Client: The target is a phage head-tail adapter protein from Macrococcus. How does the starting 71-residue minibinder sit on it?

Target: MNPLEVRTINQWPDSKVVDDTKLQMLIEVYRGIAQDECNDQFIDGYEPMGVKKFIAYSINLHGEELFTSKSMGSVSYSYSDIPKSITNYLSPYMKMRW

Starting binder: MPTTIAVRIQNMIAKLQSILENVKKEIEKKEKGGDGKKEEEKEKIEELEEIFKIAQEIAADRAERAMERMM

The two are predicted to dock like this:
């Protein structure tokens, strides 16, 4: 998954300026979370659409806090703070943990 | 034997470290000048390090959950 896909899925206007290196780091974070939740591995560039949506929408939620406020140190970034409307995109890809 | 959960999280952290190190290397190449670009480079590093700190907090939370599941 690349920064262009994040912008496209979130329907960000071309005027929204976000550094591509920053987006790539956030993509790695949320792909890592998705792999842990699904107990599976997703190959860069070949992620299922639901995984891509999870990544993109999670970045949009937390990215706004990072882009608009500097003093969000009390804000939790754990998976439990991600709304179910976003985490539900992973449900079809979840595998049992043994 | 440990689950694959720690490996996946460690791989995420390793990728993030690599990205951050590459940015720092490029900035080090430019430090010889020591001119007005220093402020933009500092802000970029600070933003990326903040993301890395968030990733480390997520990794710690996931590791704690994994240990609870194994117990």
């Amino acid at each position: 998954m690349n920064p262009l896909e994040v912008r496209t899925i979130n329907q960000w206007p071309d005027s929204k300026v976000v550094d591509d290196t920053k987006l790539q780091m956030l993509i790695e974070v949320y792909r890592g979370i998705a792999q842990d939740e699904c107990n599976d591995q997703f190959i860069d560039g070949y992620e299922p659409m639901g995984v891509k949506k999870f990544i993109a929408y999670s970045i949009n939620l937390h990215g706004e806090e990072l882009f608009t406020s500097k003093s969000m140190g009390s804000v939790s970034y754990s998976y439990s703070d991600i709304p179910k409307s976003i985490t539900n995109y992973l449900s079809p890809y979840m595998k049992m943990r043994w | 034997m440990p689950t694959t959960i720690a490996v996946r999280i460690q791989n995420m952290i390793a990728k993030l470290q690599s990205i951050l190190e590459n940015v720092k290397k490029e900035i080090e190449k430019k430090e010889k000048g020591g001119d007005g670009k220093k402020e933009e480079e500092k802000e970029k590093i600070e933003e990326l390090e903040e993301i890395f700190k968030i990733a480390q907090e997520i990794a710690a939370d996931r590791a704690e959950r994994a240990m609870e599941r194994m117990m």

Consultant: Structures and binding outcomes here are all computed, not measured. Two binder helices lie against a largely helical site. On the first, M12, L16 and I19 cover target M25, E28, V29 and G32, while R8 hydrogen-bonds to target N39. On the second, L48 and I51 meet target K22 and M25, I58 touches target I33 and Y77, and R62 forms salt bridges with target D36 and E37.

Client: What does the candidate with binder mutations K15R/R69Y do?

Consultant: Predicted affinity holds about level, so the start remains the running best. R15 still rests on target E28 but lacks the lysine's salt bridge. Y69 removes a positive charge beside target R97, yet hardly reaches that residue.

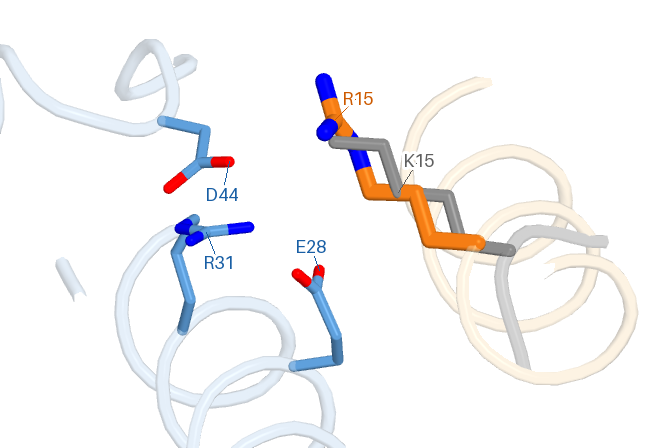
K15R near target E28, R31 and D44, with the old side chain gray, the new one orange and target residues blue. The close-ups each come from a single predicted structure, whose polar contacts are dashed; only those that persist from model to model count as bonds in the text.

Client: And V23N/I51M?

Consultant: It underperforms badly in silico and is dropped. V23 only grazes target T21, whereas I51 lies against target K22 and M25. Flexible methionine may fill that spot less well, but the model cannot place this candidate reliably, and neither mutation is isolated.

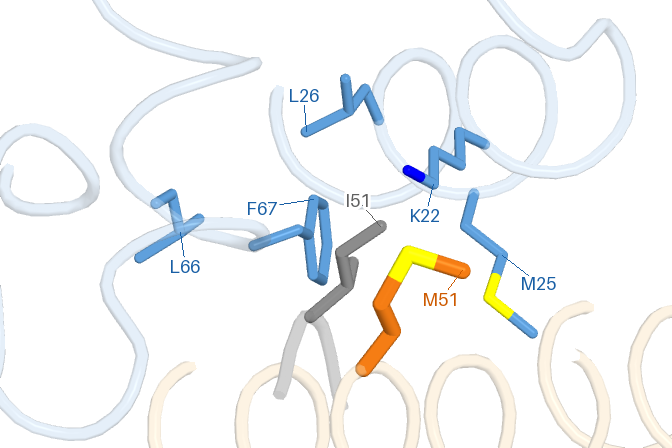
I51M with target K22, M25, L26, L66 and F67.

Client: How does I5M/A55V fare?

Consultant: It is far less likely to bind, by the model. The original I5 and A55 just brush target D36 and V29, respectively. No dependable pose emerges, and such light contacts leave the loss unexplained.

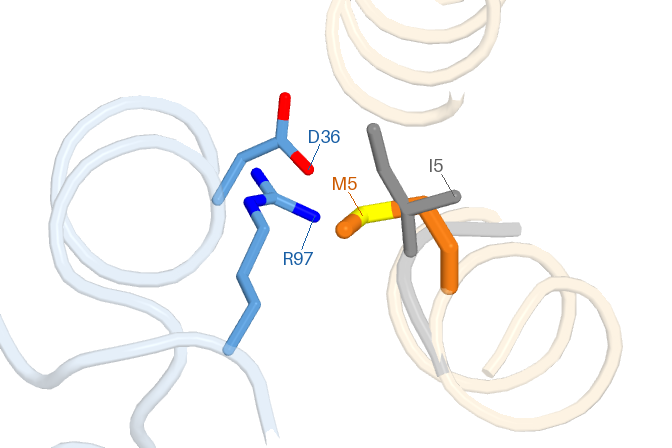
I5M beside target D36 and R97.

Client: What about L48N/D61Y?

Consultant: Predicted affinity falls sharply, and the pose becomes uncertain. L48 lies across target T21, K22 and M25, where a small polar asparagine plausibly offers too little hydrophobic surface. D61 has no regular partner, though a bulky tyrosine there could also contribute.

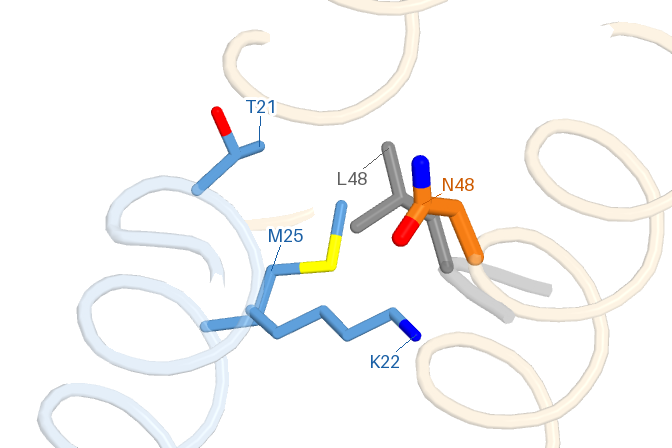
L48N with target T21, K22 and M25.

Client: And R62H/R69K?

Consultant: This pair is inferior by the score, so the start stays. Shorter, mostly neutral histidine probably cannot replace the arginine's salt bridges to target D36 and E37, while K69 keeps a positive charge at a position near target R97. Without a trustworthy pose, that remains inference.

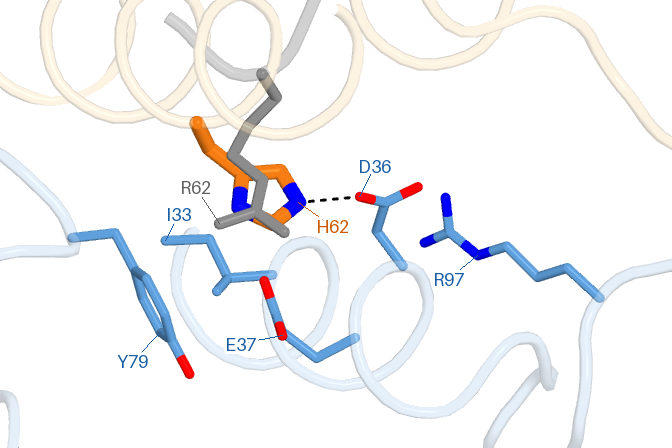
R62H with target I33, D36, E37, Y79 and R97.

Client: What happens with L16A/G36I?

Consultant: It performs about the same in silico and is not kept. Alanine gives up the leucine's packing on target E28 and V29 and scarcely reaches target M25. The binder's loop position 36 makes no lasting contact either way. A new hydrogen bond from R8 to the target's N39 backbone may offset the loss.

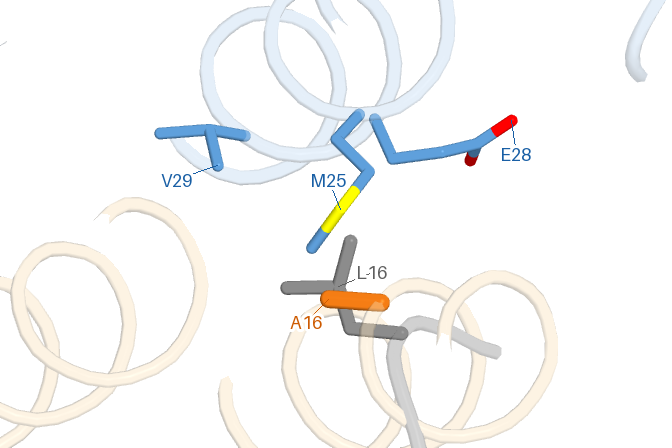
L16A with target M25, E28 and V29.

Client: What about R62Y alone?

Consultant: It outperforms the start in silico and becomes the running best. Tyrosine exchanges the salt bridges to target D36 and E37 for hydrogen bonds, and adds packing on target I33 and Y79. A ring with a hydroxyl seems well suited to this partly hydrophobic, partly acidic patch. The pose also shifts, with R8 now forming a salt bridge to target D36 and L20 reaching target M25.

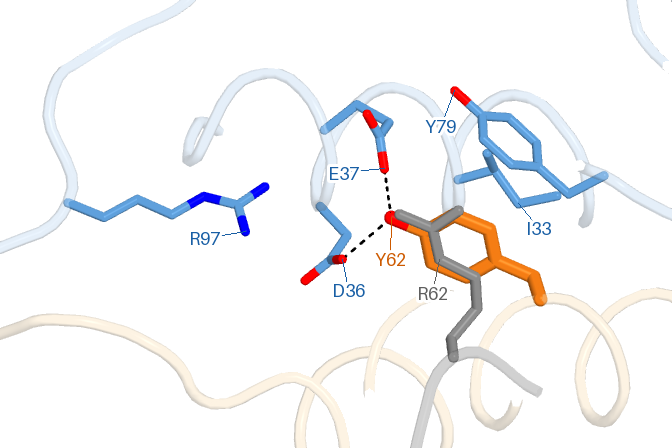
R62Y with target I33, D36, E37, Y79 and R97.

Client: And R65Y on that design?

Consultant: Predicted affinity is essentially unchanged, so R65 stays. The arginine skims target S78 and S80, while the ring settles against target Y79 and S80. However, D61 loses its hydrogen bond to target S78, perhaps cancelling the gain.

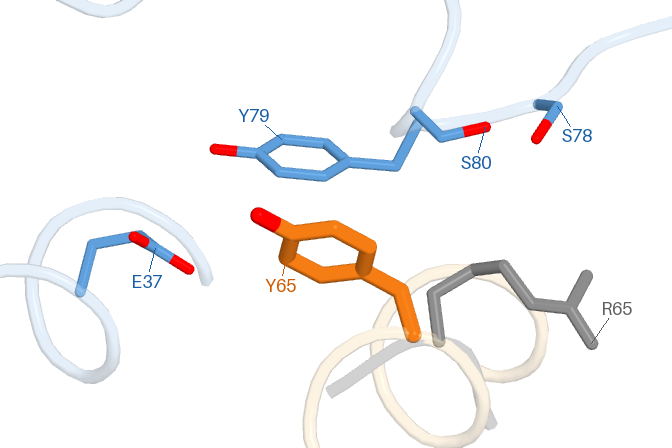
R65Y with target E37, S78, Y79 and S80.

Client: How does I5E do?

Consultant: By the model, it is much less likely to bind. In the running best, I5 rests against target D36. Glutamate would put one negative charge beside another, a plausible cause, although no reliable pose confirms it.

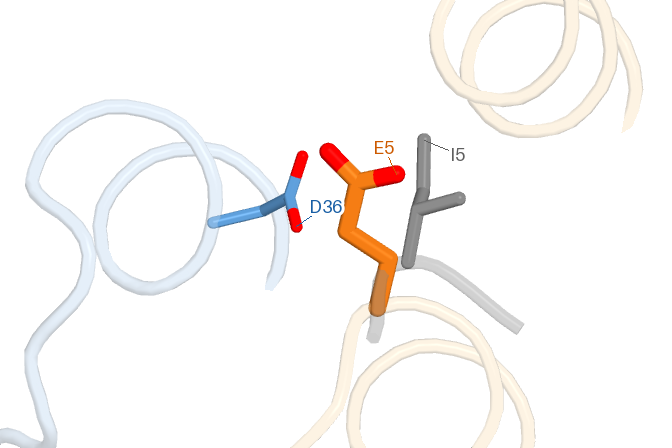
I5E beside target D36.

Client: And I5S/L16Q?

Consultant: It underperforms in silico and is set aside. Serine trades packing on target D36 for hydrogen bonds to target D36 and R97. Glutamine still touches target V29 but loses target M25. The new bonds may not repay the lost hydrophobic contact, though the two mutations cannot be separated.

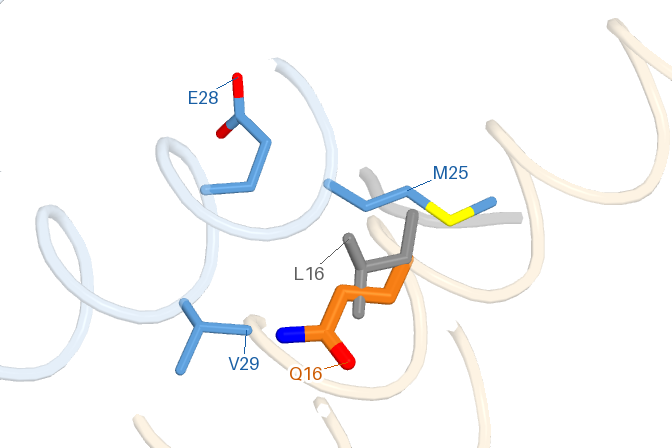
L16Q with target M25, E28 and V29.

Client: What comes of R8L/D61E?

Consultant: Predicted affinity falls. Leucine touches target Q35 and Q41, but gives up the arginine's salt bridge to target D36 and its hydrogen bonds to target N39 and nearby backbone. E61 stays against target S78 without the aspartate's hydrogen bonds to target S78 and Y79. Either polar loss could matter, and neither mutation is kept.

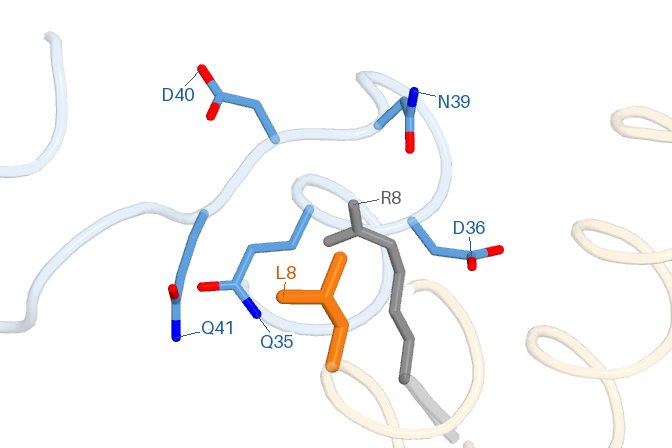
R8L with target Q35, D36, N39, D40 and Q41.

Client: And E43R?

Consultant: It is comparable by the score, leaving the running best as it is. Neither side chain engages the target consistently, which probably explains why reversing the charge matters so little.

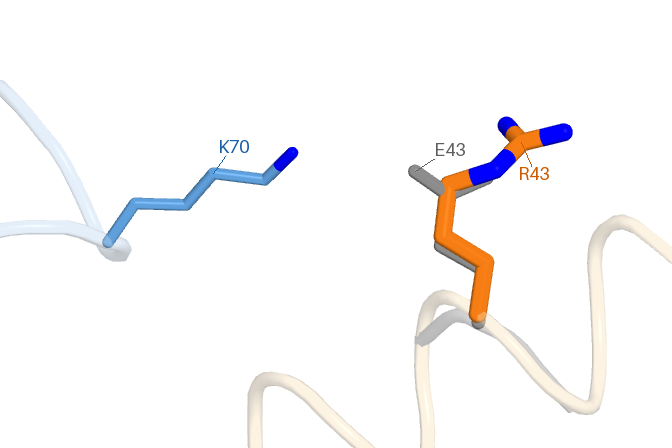
E43R with target K70.

Client: What about V23A/R65Q?

Consultant: Predicted affinity rises, and both mutations carry forward. Where arginine made only glancing contact, Q65 hydrogen-bonds to target S78 and the backbone of target S80, as suits an amide facing a polar edge. A23 sits against target T21, and I19 picks up target Q24. The smaller residue may allow a closer approach, but neither mutation can take sole credit.

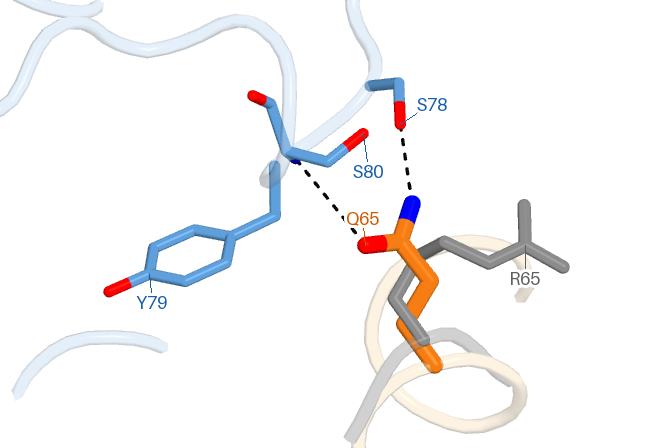
R65Q with target S78, Y79 and S80.

Client: And G36I/M71N?

Consultant: This candidate is superior by the score and becomes the running best. Neither of these binder loop positions holds a contact with the target before or after, and E50 loses its touch on target S71. The contacts do not account for the gain.

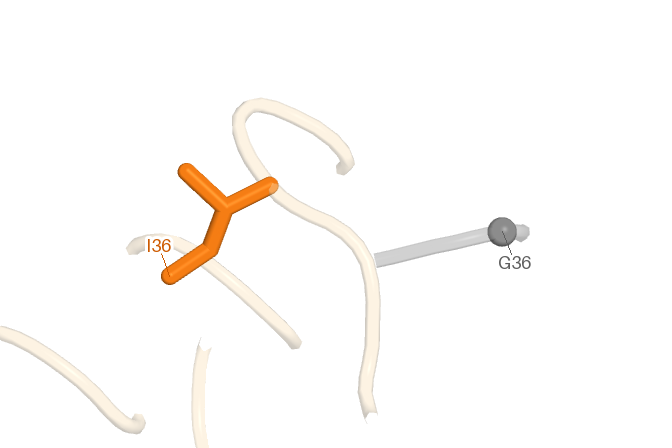
G36I, with the old binder laid onto the new pose and no target residue close enough to draw.

Client: How does L16I/A55M fare?

Consultant: It is more likely to bind, by the model, and takes over as the running best. A55 hardly reaches target V29, whereas methionine extends across target M25, L26 and V29. Position 16 keeps target M25 and swaps target V29 for E28. Fuller coverage of this hydrophobic patch may explain the pair's gain, even though R8 loses its hydrogen bonds to the target backbone.

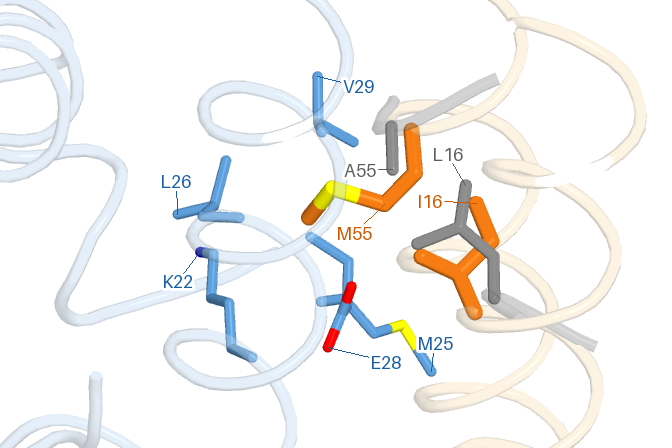
L16I and A55M with target K22, M25, L26, E28 and V29.

Client: And I16A/Q65V?

Consultant: Predicted affinity falls steeply, so both are rejected. A16 retains only target M25, which L20 and M55 no longer touch. V65 meets target Y79 but cannot form the glutamine's hydrogen bonds to target S78 and S80. Alanine at 16 was tolerated earlier, which casts suspicion on the valine, although the surrounding design differed.

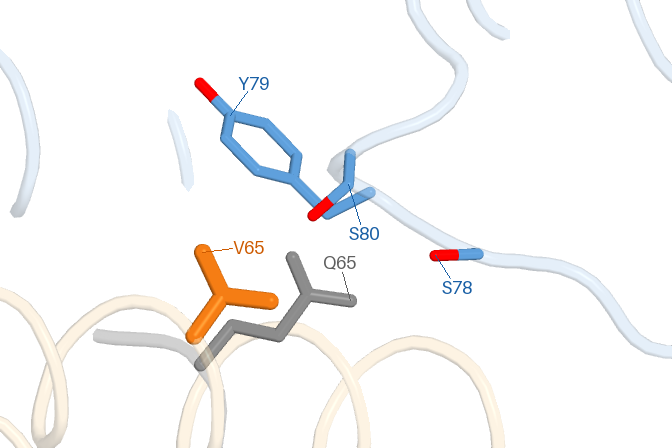
Q65V with target S78, Y79 and S80.

Client: What about I16F?

Consultant: It is far inferior by the score. The ring adds target V29 to the isoleucine's contacts with target M25 and E28, but I5 loses target D36 and R8 loses target N39. The extra bulk may nudge the first helix out of place.

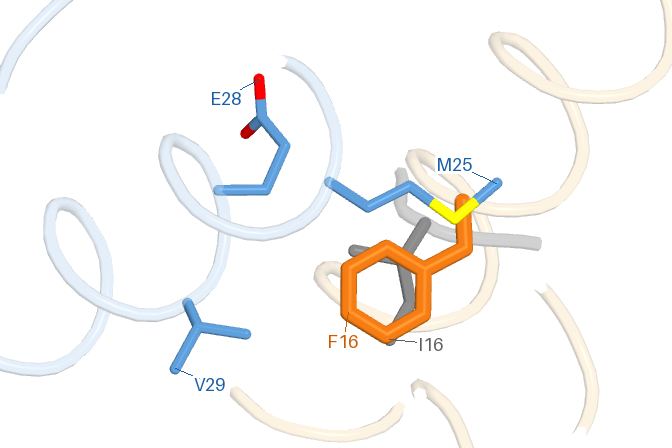
I16F with target M25, E28 and V29.

Client: Which design comes out best overall?

Consultant: The one carrying L16I/V23A/G36I/A55M/R62Y/R65Q/M71N. Its predicted affinity is far above the start's, and its interface is modelled with confidence.

Final binder: MPTTIAVRIQNMIAKIQSILENAKKEIEKKEKGGDIKKEEEKEKIEELEEIFKIMQEIAADYAEQAMERMN

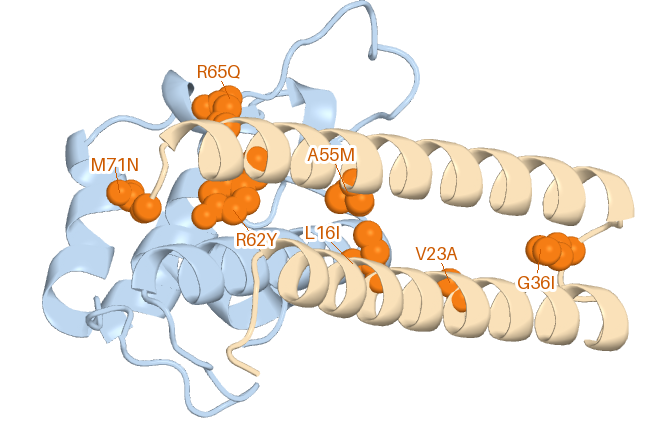
The whole final complex, with the target pale blue, the binder pale orange and side chains that differ from the start as orange spheres.

Client: So what does this target want from a binder?

Consultant: The predictions favor nonaromatic hydrophobic side chains over target M25, L26 and V29, supplied by the binder's M12, I16, I19, L20, M55 and I58, with L48 and I51 reaching target T21 and K22. Around the target's acidic D36 and E37, they favor tyrosine at binder position 62 for both packing and hydrogen bonding, arginine at 8, and isoleucine at 5. The edge at target S78 to S80 suits hydrogen-bonding residues, namely the binder's D61 and Q65.

The clearest things to avoid in the binder are glutamate at 5 and phenylalanine at 16, each predicted to be very costly on its own. Paired mutations also argue, less firmly, against asparagine at 48 and against removing the polar contacts at 8, 61, 62 or 65.